# A minibinder on the C-terminal domain of Spo0A

The surface this binder covers, on the C-terminal domain of the clostridial sporulation initiation factor Spo0A, is made of short stretches of helix and the loops beside them. Proline, valine and tyrosine side chains offer nonpolar contact in one part, while another mixes arginines with threonine and glutamate. The 65-residue binder meets it with its second and third helices and the loop joining them.

Target sequence: MTKQEKAEGEHMRKVYRLIRQLGMTSKYKGYYYVAEAVMMSMELQDYPIKITKDIYPHLAKKFKSTPVNIEHDIRTVINVCWTANKETMDRIAGYPLRYRPTNSEFVDMLAYYLVQTEYEEEEEQNPLMGNPQFKACQNLSGGL

Starting binder sequence: QDIDEIYEEIKPELSGKDLKNFRRYFFQNYQMYRNLDLSDEEKKELFKGIREEAKFIIKERAKKQ

Backbone model:
Amino acid sequence: MTKQEKAEGEHMRKVYRLIRQLGMTSKYKGYYYVAEAVMMSMELQDYPIKITKDIYPHLAKKFKSTPVNIEHDIRTVINVCWTANKETMDRIAGYPLRYRPTNSEFVDMLAYYLVQTEYEEEEEQNPLMGNPQFKACQNLSGGL
Amino acid sequence: QDIDEIYEEIKPELSGKDLKNFRRYFFQNYQMYRNLDLSDEEKKELFKGIREEAKFIIKERAKKQ
Repeated sequence: MTKQEKAEGEHMRKVYRLIRQLGMTSKYKGYYYVAEAVMMSMELQDYPIKITKDIYPHLAKKFKSTPVNIEHDIRTVINVCWTANKETMDRIAGYPLRYRPTNSEFVDMLAYYLVQTEYEEEEEQNPLMGNPQFKACQNLSGGL
Repeated sequence: QDIDEIYEEIKPELSGKDLKNFRRYFFQNYQMYRNLDLSDEEKKELFKGIREEAKFIIKERAKKQ
């Protein structure tokens, strides 16, 4: 296995672990679609990724579906998470969500969370990263 | 049937923050309608999904009453 293939496998495992914490299971087609969409968002940070132009057509081709069915299946699994695990969604977002996120907002939220978590893990492996000032932005949930 | 007619059908059933919330969802589906070459059957499914989202928002509001 190449170095890149090992890194992608590790990221994919982290993605599936996160979406399972949200209450998604493999019984939903959207489980696989969300995982792929989040990986795409994490890998293409330098390009503004558009869910309708980039993600839906890619997933439709890969999973032999249509863009409309991909949108529906992703929305379905987000609704499951929203109904059953809102507290976990709020924690991942970093603040209390007022409305169920759109598909695009949800994908971006998960991708951002995983990138941020990876950055924090790197800081813990470096003794100089104990600086409290550096961690101040983790507490974005707040008041009214 | 055109996507603008679906929006006008739903608009009177929502107000204030619920309409603003619905517009976030509607906009992304509008982009799909305009930017992808959808078949007539796919358009029917898209419109069904838009109506389902409106029903979801109305149902969420009713739970708070």

All structures and outcomes here are computed, so they forecast binding and do not measure it. Each design makes one substitution in the template, the best binder so far, and is compared with it.

## Glutamate 42 to glutamine

Changing glutamate 42 to glutamine, in the binder's third helix, gives a design that ranks worse than the starting template. Both side chains rest against the target's Thr66, so the contacts do not explain the difference. Glutamine keeps the shape of glutamate but lacks its charge, which suggests that the charge is useful here.

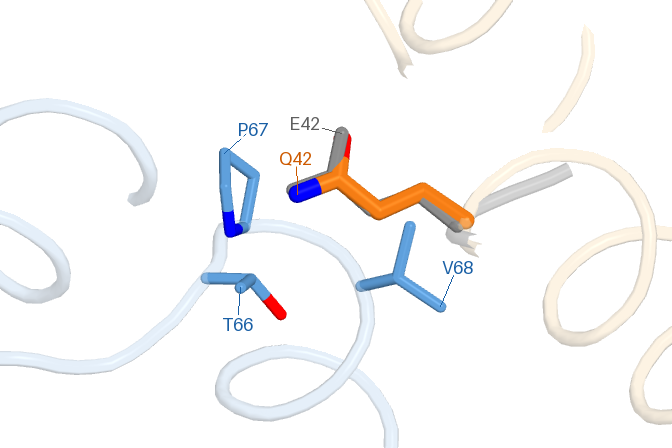
Glutamate 42 to glutamine beside the target's Thr66, Pro67 and Val68, with the old side chain gray, the new one orange and target residues blue. In every panel, a dashed line is a polar contact in that particular model; some don't hold up in repeat predictions, and the text doesn't count them.

## Asparagine 21 to glutamate

Substituting glutamate for asparagine 21, in the second helix, is expected to hurt. The new residue keeps asparagine's contact with the target's Tyr99 and adds a salt bridge to its Arg100. Other binder residues also settle against Tyr99, but the binder's Tyr25 loses its hydrogen bonds to the target's Glu71 and Arg75. The new ion pair may not repay the rearrangement that accompanies it.

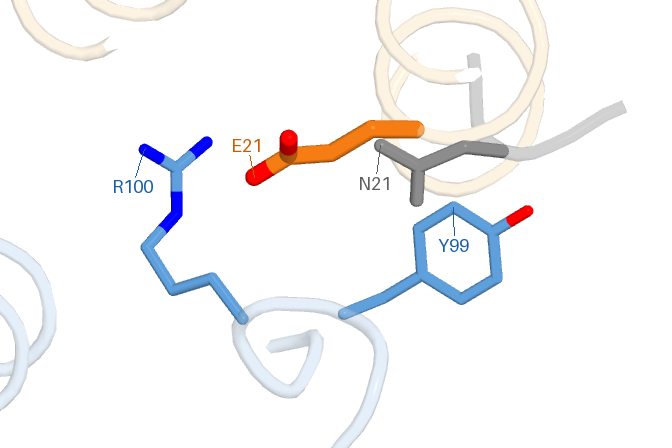
Asparagine 21 to glutamate, with the target's Tyr99 and Arg100.

## Glutamate 45 to leucine

With glutamate 45 changed to leucine in the third helix, the design ranks worse. Glutamate only grazes the target's Val68, and leucine only grazes Val68 and Asn69, although the binder's Gln28 gains a hydrogen bond to the target's Thr102. Leucine probably finds too little cover at this edge to make up for the charged group it replaces.

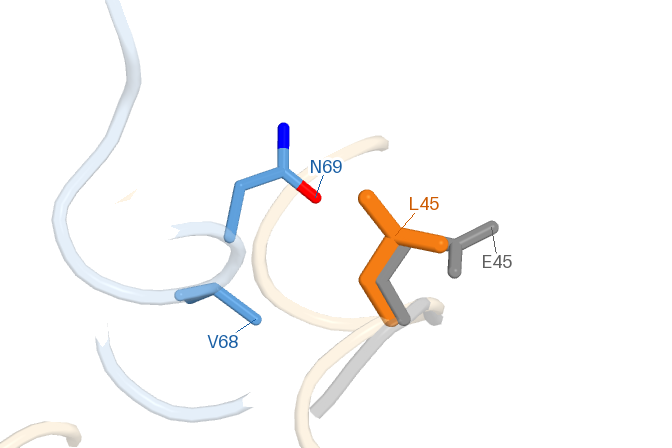
Glutamate 45 to leucine, near the target's Val68 and Asn69.

## Asparagine 29 to tyrosine

Asparagine 29 to tyrosine, in the second helix, ranks below the template. Asparagine hardly reaches the target's Glu71, whereas tyrosine lies against it and hydrogen-bonds to both Glu71 and Arg75. These were the partners of the binder's Tyr25, which shifts to the target's Arg100. One tyrosine thus appears to displace another, perhaps at a cost in crowding.

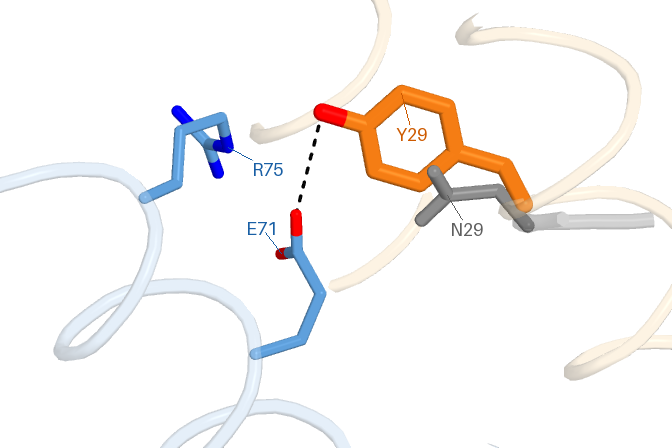
Asparagine 29 to tyrosine, with the target's Glu71 and Arg75.

## Glutamine 31 to asparagine

Shortening glutamine 31 to asparagine is expected to hurt considerably. This second-helix position goes from a glancing contact with the target's Thr52 to a firmer one, and the binder's Gln28 and Phe56 gain contacts too, so the interface offers no clear explanation. Asparagine is generally less suited to a helix than glutamine, which may contribute.

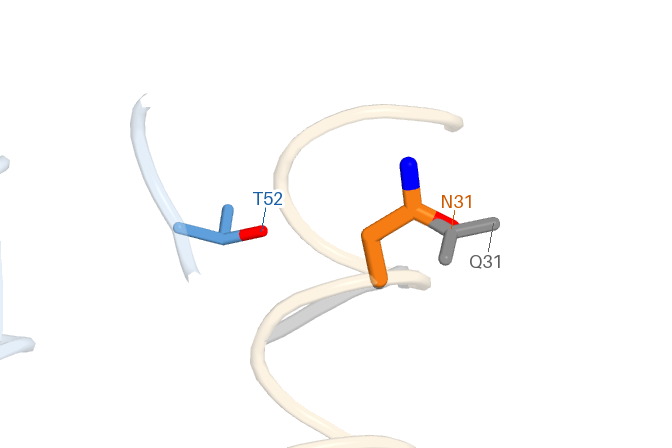
Glutamine 31 to asparagine, beside the target's Thr52.

## Lysine 20 to glutamate

Lysine 20 to glutamate, also in the second helix, ranks better, and this design becomes the template. Neither side chain holds a lasting contact with the target. Longer-range electrostatics may be responsible, since this end of the helix lies toward the target's Arg98 and Arg100, and an acid should suit that neighborhood better than a base.

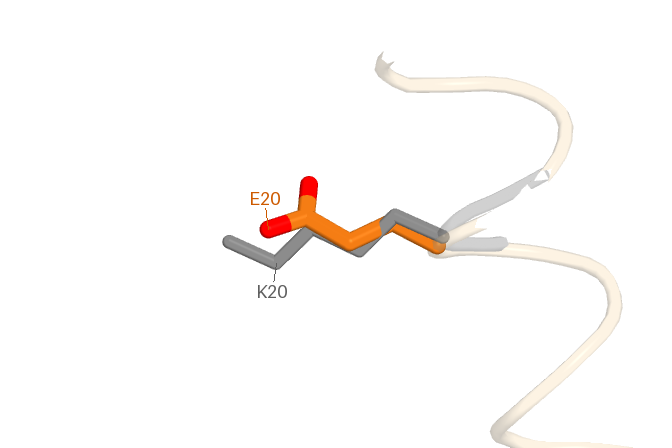
Lysine 20 to glutamate, with no target residue close enough to be drawn.

## Arginine 24 to asparagine

Replacing arginine 24 with asparagine produces a design that ranks far worse. From the second helix, arginine hydrogen-bonds to the backbone of the target's Arg100, lies against its Thr102 and forms a salt bridge with its Glu105. With asparagine, the binder cannot be placed reliably on the target. A short, neutral side chain presumably cannot span this set of partners.

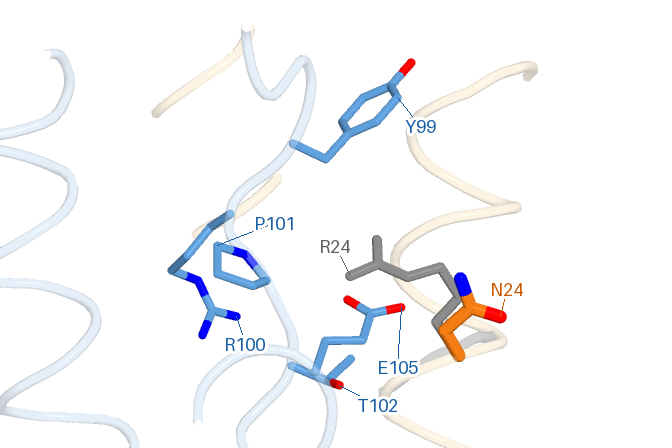
Arginine 24 to asparagine, with the target's Arg100, Thr102 and Glu105 among the residues drawn.

## Asparagine 35 to leucine

Asparagine 35 to leucine, at the end of the second helix, is expected to hurt a great deal. Asparagine has no persistent contact in the current template. Leucine brushes the target's Thr52 and Lys53, and the binder's Leu36 comes to rest on Thr52. These small changes do not account for the result, though asparagine often suits the turn out of a helix.

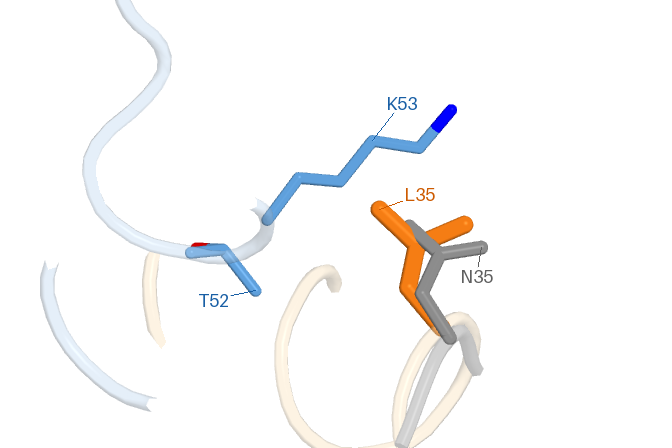
Asparagine 35 to leucine, near the target's Thr52 and Lys53.

## Tyrosine 25 to glutamine

Changing tyrosine 25 to glutamine, in the second helix, leaves the ranking about the same, so the template is retained. Tyrosine hydrogen-bonds to the target's Glu71 and Arg75 and lies along the arginine. Glutamine instead bonds to the backbone of the target's Arg100 and touches Thr102, while the binder's Glu52 gains a hydrogen bond to the target's His72. The two polar arrangements seem roughly equivalent.

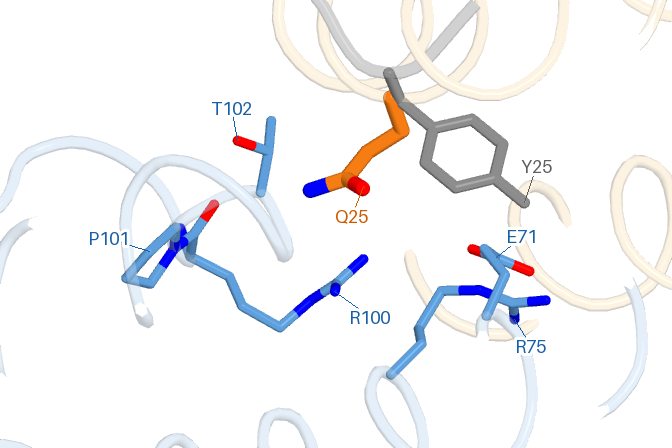
Tyrosine 25 to glutamine, with the target's Glu71, Arg75, Arg100 and Thr102.

## Glutamine 28 to glutamate

Glutamine 28 to glutamate is expected to help, and it joins Glu20 in the template. Both residues reach from the second helix to lie against the target's Thr102 and hydrogen-bond to it. Since the partner is unchanged, the gain may come from the carboxylate, a stronger hydrogen-bond acceptor than an amide.

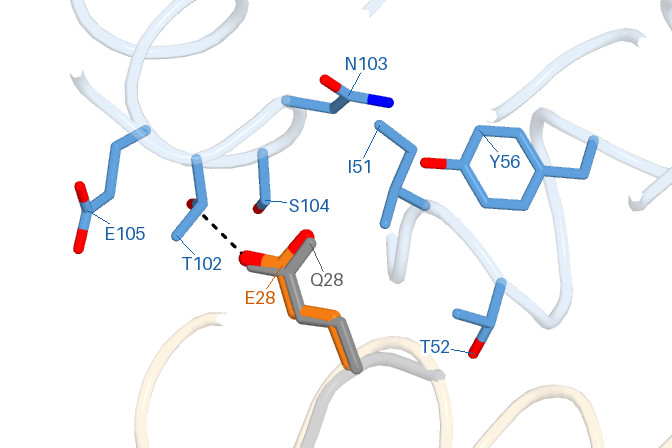
Glutamine 28 to glutamate, with the target's Thr102, Ser104 and surrounding residues.

## Glutamate 28 to leucine

When the new glutamate 28 is changed to leucine, the design ranks worse. Leucine contacts the target's Thr102 and Ser104 but cannot make glutamate's hydrogen bond to the threonine. Together with the glutamine comparison, this suggests that the site rewards a good acceptor more than nonpolar bulk. Glutamate stays.

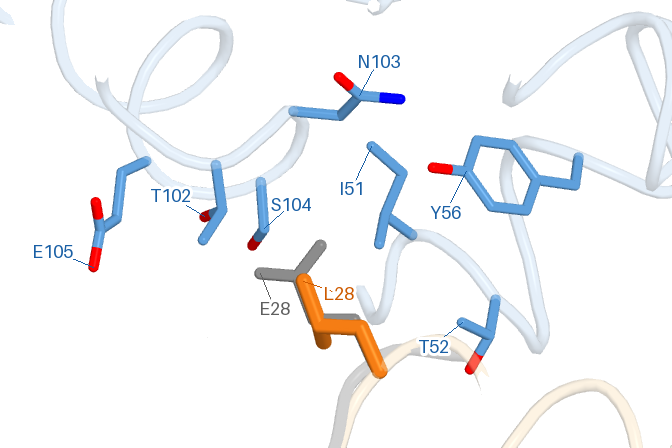
Glutamate 28 to leucine, with the target's Thr102, Ser104 and their neighbors.

## Glutamate 42 to valine

Glutamate 42 to valine ranks far below the template. Valine keeps the contact with the target's Thr66 and adds one with Val68, but the binder's Leu38 loses its own contact with Val68. Contacts shift farther away too, with the binder's Phe56 moving from the target's Arg100 to Asn79. Both uncharged replacements at this position fare worse than glutamate, and valine's branching, awkward in a helix, may add to the penalty.

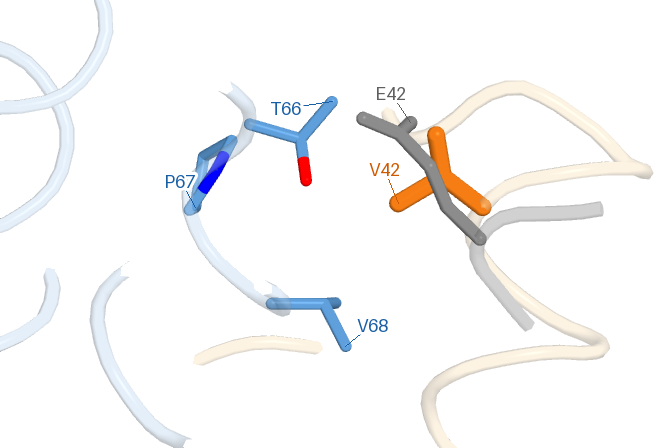
Glutamate 42 to valine, beside the target's Thr66, Pro67 and Val68.

## Arginine 24 to tyrosine

Arginine 24 to tyrosine is expected to hurt severely. Arginine's contact with the target's Thr102 dwindles to a slight touch, and the salt bridge to Glu105 disappears. The binder's Glu28 also loosens against Thr102, and its Tyr25 loses a hydrogen bond to the target's Glu71. Neither a small amide nor a large ring replaces arginine, which points to a need for both reach and positive charge.

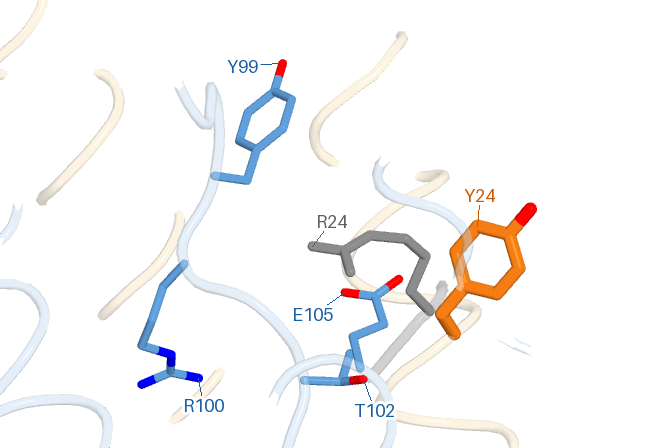
Arginine 24 to tyrosine, with the target's Tyr99, Arg100, Thr102 and Glu105.

## Lysine 17 to phenylalanine

Putting phenylalanine in place of lysine 17, early in the second helix, makes little difference to the ranking, and the template keeps lysine. Both residues lie against the target's Arg98 and share a backbone hydrogen bond with its Tyr99. Phenylalanine removes the clash of positive charges with Arg98 and adds contact with Tyr99, but these apparent gains may count for little at the rim of the interface.

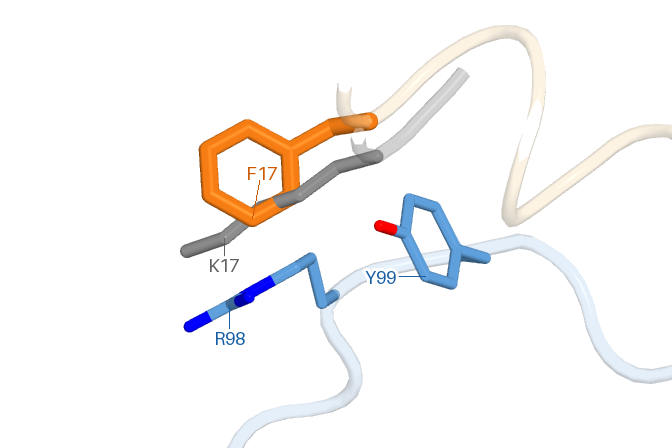
Lysine 17 to phenylalanine, with the target's Arg98 and Tyr99.

## Leucine 36 to phenylalanine

Leucine 36 to phenylalanine, in the connecting loop, ranks about level with the template and is not adopted. Leucine rests on the target's Pro67, and the larger ring extends to Thr52 and Pro57 as well. Meanwhile the binder's Glu42 and Leu46 lose contact with the target's Thr66 and Val68, respectively, so the gains and losses may cancel.

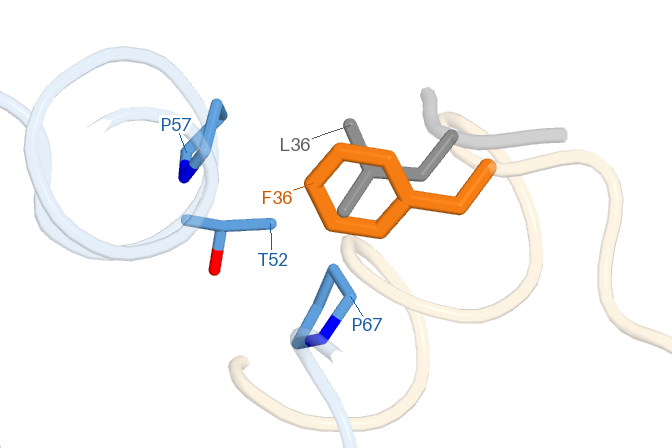
Leucine 36 to phenylalanine, with the target's Thr52, Pro57 and Pro67.

## Glutamate 53 to aspartate

Shortening glutamate 53 to aspartate, in the third helix, ranks better and is carried forward. Glutamate forms a salt bridge with the target's Arg100, whereas aspartate pairs with both Arg75 and Arg100. The binder's Tyr25 leaves the target's Glu71 and Arg75 for Arg100, and its Glu28 gains a hydrogen bond to the backbone of the target's Ser104. The shorter side chain probably places its charge better between the two arginines.

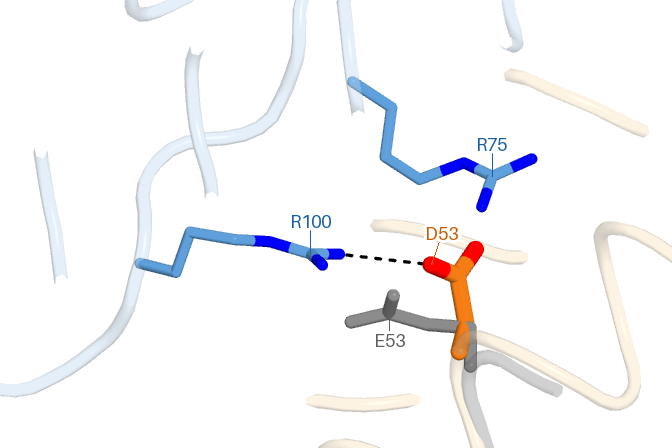
Glutamate 53 to aspartate, with the target's Arg75 and Arg100.

## What this target wants from a binder

The best design carries three substitutions: lysine 20 to glutamate, glutamine 28 to glutamate and glutamate 53 to aspartate. It ranks far better than the starting binder, and its interface is predicted with confidence.

Final binder sequence: QDIDEIYEEIKPELSGKDLENFRRYFFENYQMYRNLDLSDEEKKELFKGIREDAKFIIKERAKKQ

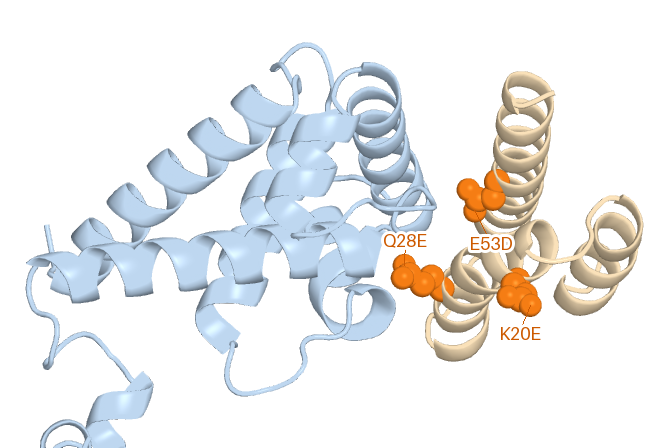
The final complex, with the target pale blue, the binder pale orange and the side chains that differ from the start shown as orange spheres.

The predictions favor a long, positive side chain at binder position 24, where arginine engages the target's Arg100 backbone, Thr102 and Glu105. Around it they favor well-placed acids: glutamate at 28 for the target's Thr102 and Ser104, aspartate at 53 for its Arg75 and Arg100, and glutamate at 20 and 42.

The binder's Met32, Leu36, Leu38 and Leu46 cover the nonpolar patch around the target's Pro67 and Val68, and its Phe56 lies against the target's Asn79, Trp82 and Arg100. Of these, only position 36 is varied, and it accepts either leucine or phenylalanine. Position 25 likewise tolerates tyrosine or glutamine, and position 17 lysine or phenylalanine.

The predictions disfavor replacing the binder's Arg24, shortening its Gln31, or putting aliphatic side chains at the polar positions 28, 35, 42 and 45. They also disfavor glutamate at 21 and tyrosine at 29, where attractive new bonds come with the loss of existing ones.